# Minibinder mutants against a Streptomycetaceae SCP-2 protein

The target is an SCP-2 sterol transfer family protein from Streptomycetaceae.

Target sequence: MADSGSELGELDFEQVTPEKFAQLVKRTPAKEITALMRGELRARVLSEVFSRMERQFRPENAGSLNAVIRWEVTGESTATWETSIADGTCTAREGAHAANPRVTLTMGDADFLKLVSGNGSPVTMFMTRKVRIAGDIGVASGLTRLFDIPKG

Starting binder sequence: SKEENRKEVKLIADFLTKEVNKGEAKDEPLDPEHLLEALKMLYALAKGGYGDEVVNLIKDYIKEVEIIKNDPKKLYSSLKAFLKKVYKLI

Structure prediction before any mutation:
């Protein structure tokens, strides 16, 4: 059987189309995503995904939003990243830097990749308890528009 | 957009209906903290998709849930009544 987790680990996040990224994540069982994220590739995958989110940021959909979104990705360890949105720009930075982020999103490795690839929505994933949201729920519900995340 | 917000309001209402039906069939109590979080999301989305009647209905129900959250039977009956009112308006 083809190992979708290996294909996902070798993905060039800078070059992959949103459609191909979405398709690969969709067909990769959560168990295989979790296995990928238990290894040394996890830090690289997260860094590349957050860099991609910076590039996919759509200032026209942010209005006057001035906020830090904290991302807590749980698994082998909890990886914390922040996307800081201000003045029509977005910067992703590893670590917890803001004293008071507008919203904190907490989810496991597989759920994170599903969300950012368009294989889940913040609303649906919150309702099914795959994502915990602390803070501004309105900002969280609009994530796909802010970062041009494809719809599956 | 207003249309997207309306669709998401319906998704949450449908999800809550499903939770009521599933929980009663299994005689399981609702999780009041998750219910409150779901209602707060419903409220935020309704402000972008509907007028004051729907928005105030949700706001008032959030207040009711805060009062009754430790009584599982009251939570189920109130949620069913709330959902009935919501579906008439959306």
């Amino acid at each position: 059987m083809a190992d979708s987790g290996s294909e996902l680990g070798e993905l060039d996040f800078e070059q992959v189309t949103p459609e191909k990224f979405a398709q690969l994540v969709k067909r990769t069982p959560a168990k295989e995503i979790t296995a990928l994220m238990r290894g040394e590739l996890r830090a690289r995958v997260l860094s590349e995904v957050f860099s991609r989110m910076e590039r996919q940021f759509r200032p026209e959909n942010a209005g006057s939003l001035n906020a830090v979104i904290r991302w807590e990705v749980t698994g082998e360890s909890t990886a914390t990243w922040e996307t800081s949105i201000a003045d029509g720009t977005c910067t992703a930075r590893e670590g917890a830097h803001a004293a008071n982020p507008r919203v904190t999103l907490t989810m496991g490795d597989a759920d994170f990749l599903k969300l950012v690839s368009g294989n889940g929505s913040p609303v649906t994933m919150f309702m099914t308890r795959k994502v915990r949201i602390a803070g501004d729920i309105g900002v969280a519900s609009g994530l796909t528009r802010l970062f041009d995340i494809p719809k599956g | 957009s207003k249309e997207e917000n309306r669709k998401e309001v319906k998704l949450i209402a449908d999800f809550l209906t499903k939770e009521v039906n599933k929980g009663e069939a299994k005689d399981e109590p609702l999780d009041p903290e998750h219910l409150l979080e779901a209602l707060k999301m419903l409220y935020a989305l309704a402000k972008g998709g509907y007028g004051d009647e729907v928005v105030n209905l949700i706001k008032d129900y959030i207040k009711e849930v805060e009062i009754i959250k430790n009584d599982p039977k009251k939570l189920y009956s109130s949620l069913k009544a709330f959902l009935k009112k919501v579906y008439k308006l959306i």

All structures and outcomes here are computational predictions, and none has been tested by experiment.

## Binder positions facing the target's helices

The first mutant changes A to Y at position 44, in binder helix 2, and is predicted to be tolerated, with no real change from the start. Alanine only grazes target G138, whereas tyrosine rests against it, and binder F15 gains contact with target T128. The added contact brings no evident benefit, so the start remains the parent sequence.

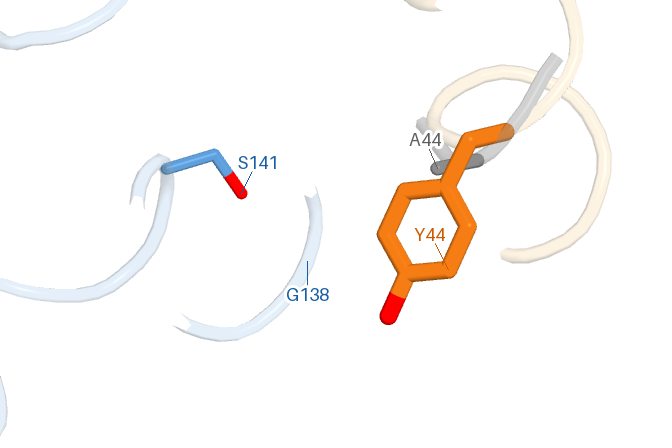
A to Y at binder position 44 beside target G138 and S141, with the old side chain gray, the new one orange and target residues blue. Each close-up shows one of several predicted models, with close polar atoms joined by dashes; the text goes by what most predictions agree on, which may be fewer bonds.

Changing H to L at position 34, also in helix 2, is predicted to be damaging. Histidine lies against target F126, M127 and R129 and hydrogen bonds to the M127 backbone. Leucine keeps only the R129 contact. Its side chain has neither a flat ring nor a hydrogen bond donor, and either loss could explain the result. H34 stays.

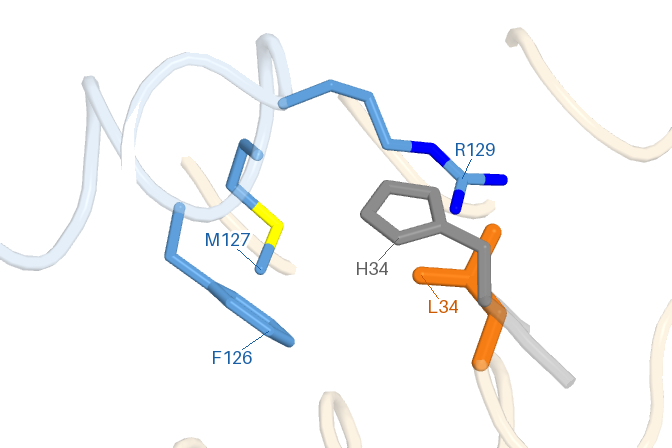
H to L at binder position 34, with target F126, M127 and R129.

In helix 1, E to K at position 8 is predicted to be tolerated. Both side chains touch target V123, and lysine adds a hydrogen bond to the backbone of target S141. The reversed charge and new bond make no net difference, and the mutation is not kept.

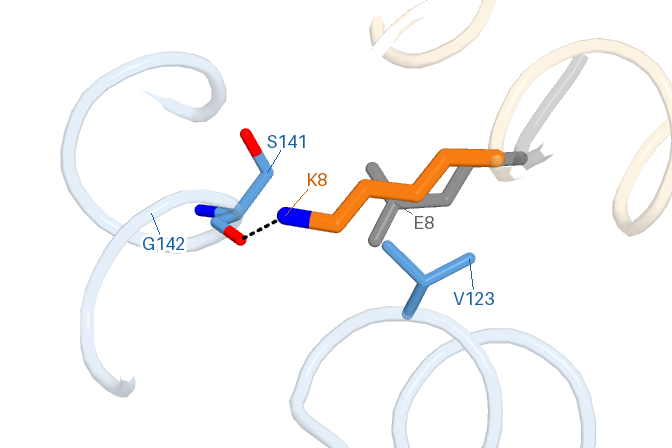
E to K at binder position 8, with target V123, S141 and G142.

## The surface around target V123 and S141

A mutant combining I to T at position 12, K to R at position 40 and L to K at position 45 is predicted to be severely damaging. In the parent sequence, I12 sits against target V123 and M127, K40 skims target I137, and L45 lightly touches target V123 and S141. The mutant cannot be placed reliably on the target, so its contacts are unknown. Replacing two hydrophobic residues near V123 with polar ones is a plausible cause, but no mutation is isolated. None is retained.

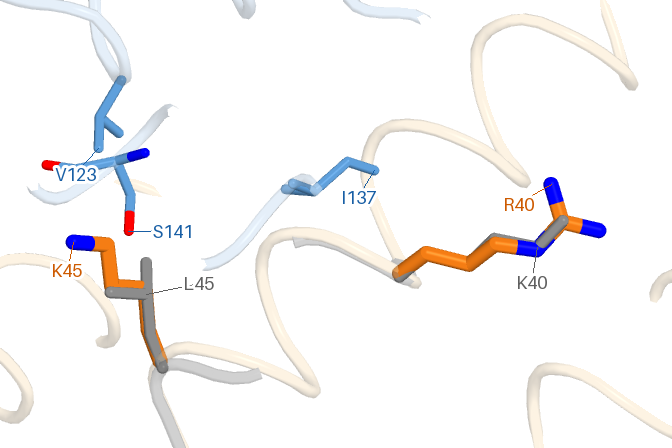
L to K at binder position 45 and K to R at position 40, laid onto the parent sequence's pose beside target V123, I137 and S141.

On its own, L to F at position 45 is predicted to be advantageous. Phenylalanine packs against target V123 and S141, which leucine hardly reaches, and binder K40 now settles against target I137. The larger ring probably fills space that leucine leaves open. This mutant becomes the parent sequence.

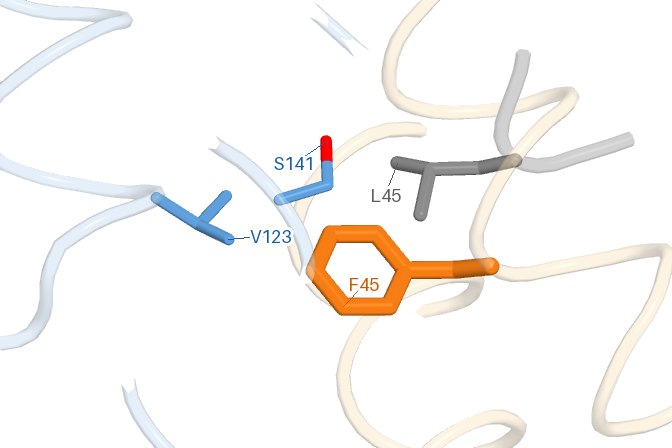
L to F at binder position 45, with target V123 and S141.

Next, F to D at position 45 is predicted to be strongly damaging. Aspartate makes only glancing contact with target V123 and S141, and binder L11 loses its contact with V123. A short, charged side chain likely gives up the ring's packing and is costly to shield from water beside a valine. F45 is kept.

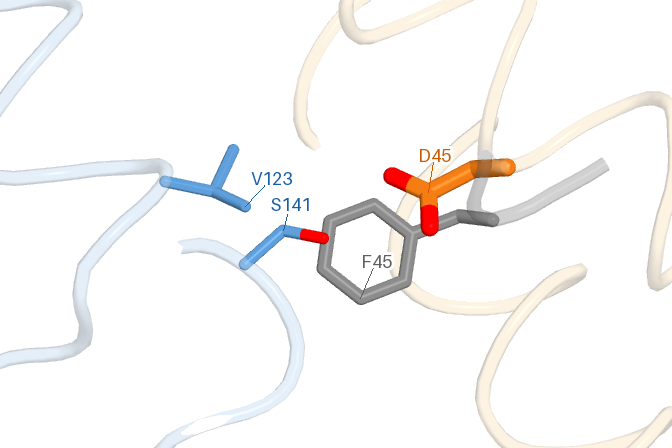
F to D at binder position 45, with target V123 and S141.

## Helix 2 against target F126 and M127

The mutation of A to I at position 38 is predicted to be advantageous. Alanine contacts only target M127, while isoleucine spans both F126 and M127. Elsewhere, binder M41 gains contact with target S141 and binder E8 eases away from target V123. The larger branched side chain appears to cover the hydrophobic F126 and M127 pair more fully. I38 joins F45 in the parent sequence.

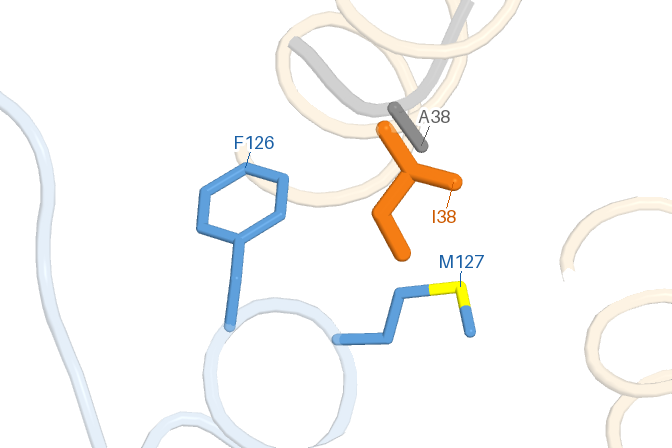
A to I at binder position 38, with target F126 and M127.

Together, S to W at position 1, H to T at position 34 and E to I at position 37 are predicted to be highly damaging. Tryptophan lies against target N61 and R145, where serine only brushes R145, and isoleucine keeps glutamate's contacts with target F126 and I137. Threonine, however, touches only target F126, giving up M127, R129 and the backbone hydrogen bond. The salt bridge from binder D31 to target R129 also disappears, as does the packing of binder L11 on target V123 and binder F15 on target T128. The earlier leucine mutant makes the loss of H34 a likely contributor, though the other mutations may share responsibility. The parent sequence is unchanged.

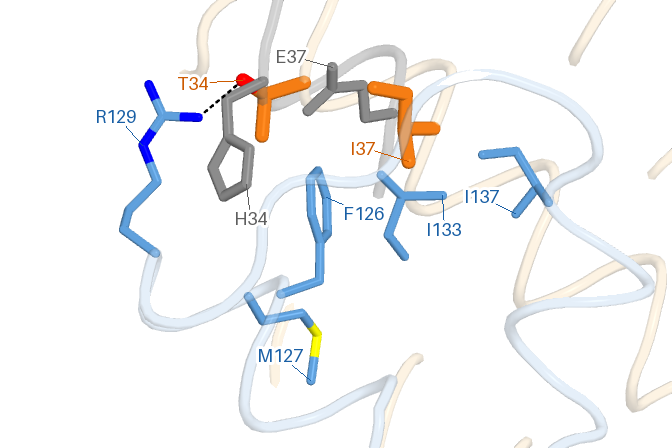
H to T at binder position 34 and E to I at position 37, with target F126, M127, R129, I133 and I137.

## The stretch from target I133 to G142

The next mutant carries G to A at position 23, E to Q at position 37 and A to Y at position 44, and is predicted to be advantageous. Glutamine preserves the packing on target F126 and I137 and adds a hydrogen bond to the backbone of I133, in a target strand. Its amide can donate such a bond, which a charged glutamate side chain cannot. Tyrosine covers target G138, S141 and G142, small residues that leave room for a ring, where alanine only grazes the first two. Binder M41 loses contact with target S141.

Position 23 has no lasting target contact with either residue, although alanine generally stabilizes a helix better than glycine. The gain cannot be assigned to one mutation, particularly as Y44 alone makes no difference in the starting sequence. All three pass into the parent sequence.

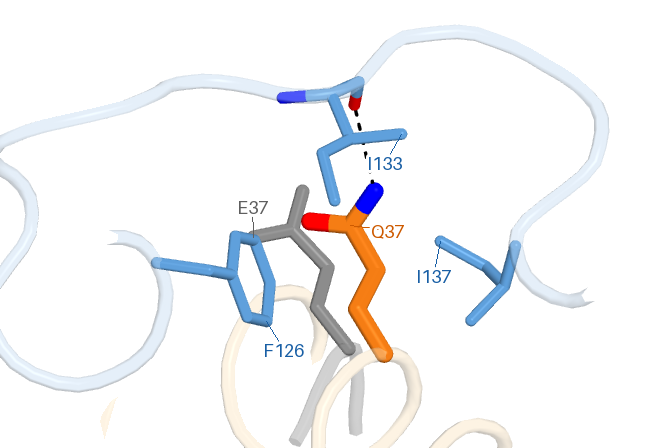
E to Q at binder position 37, with target F126, I133 and I137.

Combining E to A at position 4, F to Y at position 15 and Y to Q at position 44 is predicted to be tolerated. Binder E4 pairs with target R145 in the starting design, but has no steady contact in the parent sequence, and neither does alanine. Binder Y15 keeps phenylalanine's contact with target M127, adds a hydrogen bond to its backbone and reaches T128. Binder Q44 holds target G138 and S141 but loses G142. These effects may be small or may cancel, and the mutations are set aside.

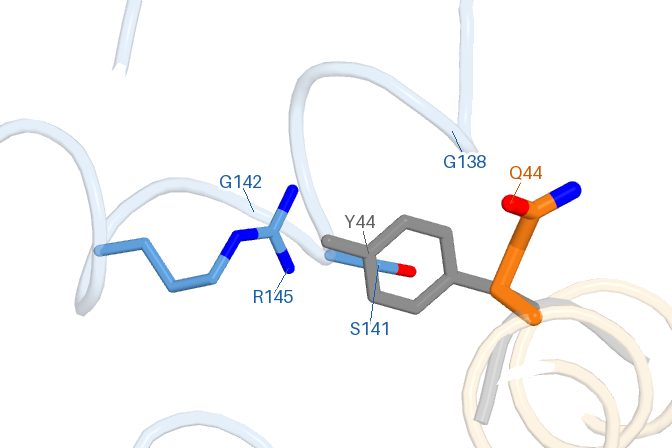
Y to Q at binder position 44, with target G138, S141, G142 and R145.

With E to L at position 4, F to L at position 15 and Q to M at position 37, the combined change is predicted to be damaging. Position 4 still makes no stable contact. Binder L15 touches target T124 as well as M127, and binder L16 also reaches M127. Methionine keeps target F126 and I137 but trades the hydrogen bond to I133 for packing. The contacts do not clearly explain the decline, though losing the aromatic ring at position 15 may contribute. The parent sequence stands.

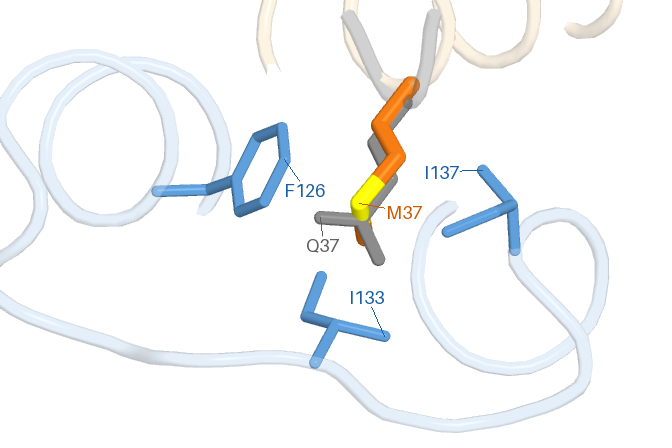
Q to M at binder position 37, with target F126, I133 and I137.

Taken alone, Q to I at position 37 is predicted to be tolerated. Isoleucine retains target I137 but loses F126 and the hydrogen bond to I133. Binder H34 and I38 also lose contact with target F126, while binder M41 shifts from target V123 to M127. An unchanged outcome despite these losses suggests that the I133 hydrogen bond is dispensable, at least with isoleucine here. Q37 remains.

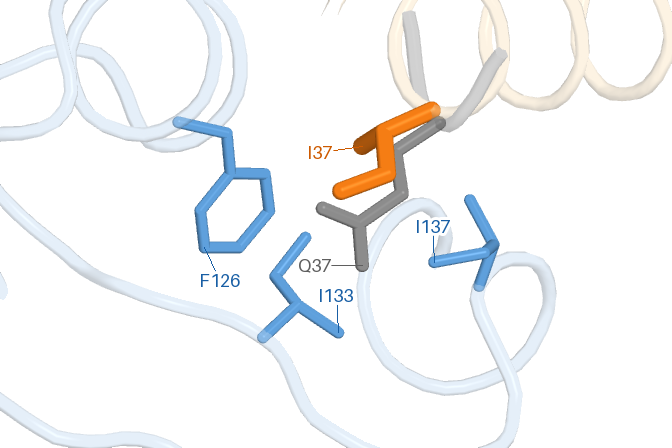
Q to I at binder position 37, with target F126, I133 and I137.

The combination of D to W at position 31, Q to F at position 37 and F to N at position 45 is predicted to be severely damaging. No dependable bound arrangement emerges, so only the old contacts can guide interpretation. The mutations remove the loop aspartate that pairs with target R129, the amide that bonds to target I133 and the ring that covers target V123 and S141. Asparagine at position 45 may fit poorly for much the same reason as aspartate, being short and polar, but its share is unknown. The mutant is dropped.

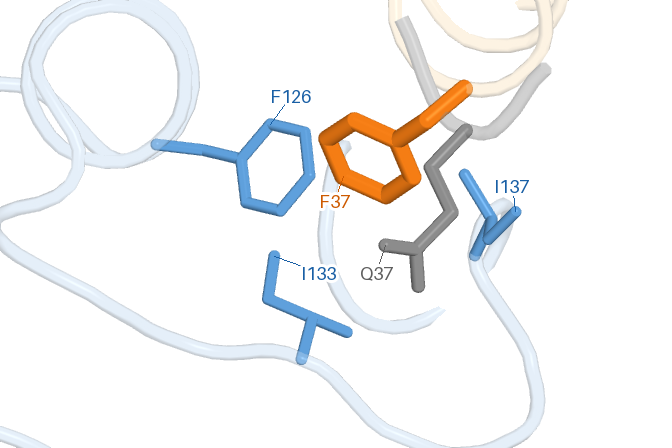
Q to F at binder position 37, with target F126, I133 and I137.

## Both binder helices around target V123

Mutating L to E at position 11, I to E at position 38 and M to F at position 41 is predicted to be strongly damaging. Binder E11 loses leucine's contact with target V123, and binder E38 still lies against target F126 and M127, now placing a charge on them. Phenylalanine keeps methionine's contacts with target V123, F126 and I137 and adds I133. Binder H34 no longer packs against target M127, and binder Q37 and K40 lose target I137. Carboxylates facing a hydrophobic surface are a likely cause, though the bulkier F41 could also disturb its neighbours. None is carried forward.

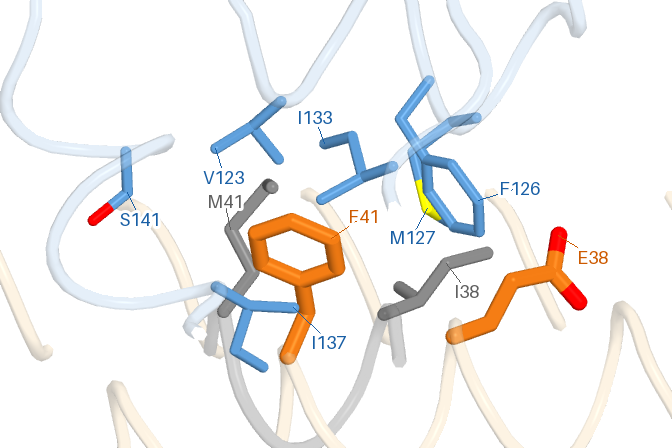
M to F at binder position 41 and I to E at position 38, with target V123, F126, M127, I133, I137 and S141.

The single mutation of M to L at position 41 is predicted to be damaging. Leucine keeps target F126 and I137 but exchanges V123 for S141. Binder K40 loses target I137, and binder Y44 loses target G142. Methionine's long, flexible chain may bridge this surface in a way that branched leucine cannot. M41 is retained.

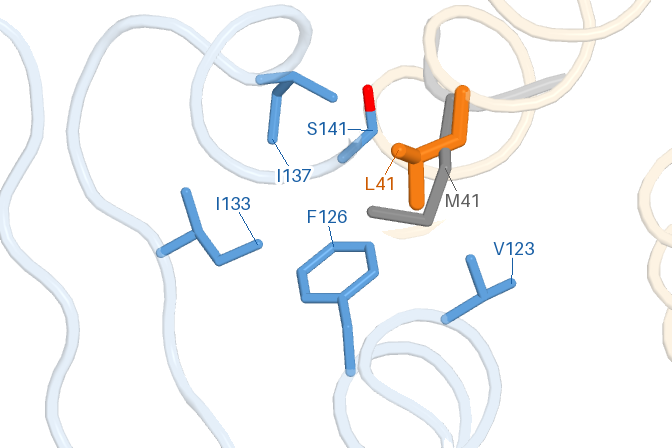
M to L at binder position 41, with target V123, F126, I133, I137 and S141.

Back in helix 1, E to V at position 8 is predicted to be tolerated. Valine sits against target V123, which glutamate now only brushes. As with lysine, the added contact makes no appreciable difference, suggesting a permissive position. E8 stays.

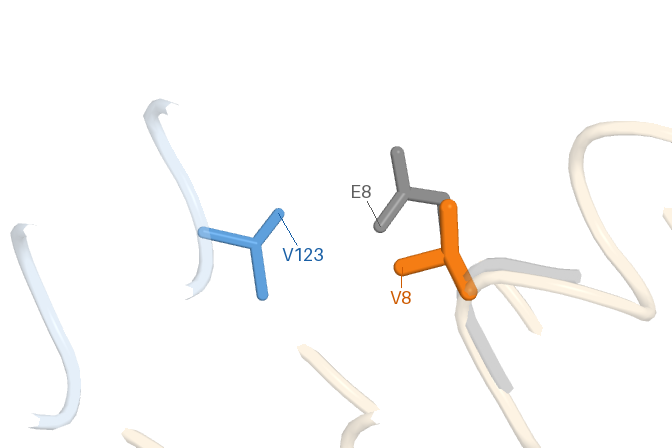
E to V at binder position 8, with target V123.

## The whole interface

The best design carries A23, Q37, I38, Y44 and F45, and together these mutations are predicted to be strongly advantageous over the start. Its interface is modelled with confidence.

Final binder sequence: SKEENRKEVKLIADFLTKEVNKAEAKDEPLDPEHLLQILKMLYYFAKGGYGDEVVNLIKDYIKEVEIIKNDPKKLYSSLKAFLKKVYKLI

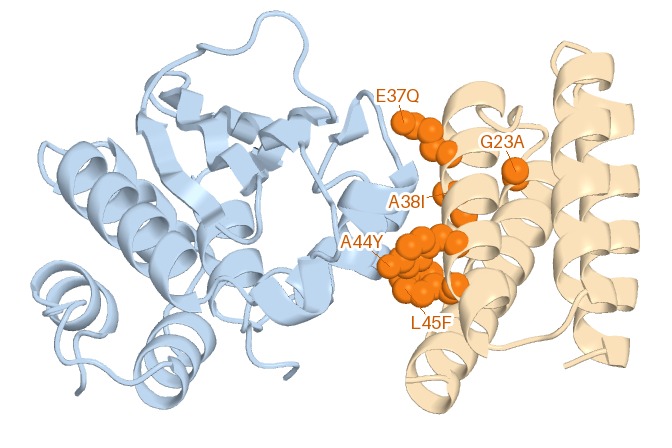
The final complex, with the target pale blue, the binder pale orange and side chains that differ from the start as orange spheres.

The predictions favor a binder that covers target V123, F126, M127 and I137 with well-fitted hydrophobic side chains. Single mutations give the clearest support to an aromatic ring at binder position 45, isoleucine over alanine at 38, flexible methionine at 41, and histidine at 34, which combines packing with a backbone hydrogen bond.

Binder L11, I12 and F15 complete the hydrophobic face, and binder D31 pairs with target R129, but these are changed only in combinations. Binder A23, Q37 and Y44 are favored as a group, with some latitude at positions 37 and 44, and position 8 accepts acidic, basic or nonpolar residues.

The predictions disfavor a short, charged residue at binder position 45, leucine at 34 or 41, and probably polar or charged replacements at 11, 12 and 38. They also give little reason to pursue extra contacts for their own sake, since several mutants add packing or a hydrogen bond without any predicted gain.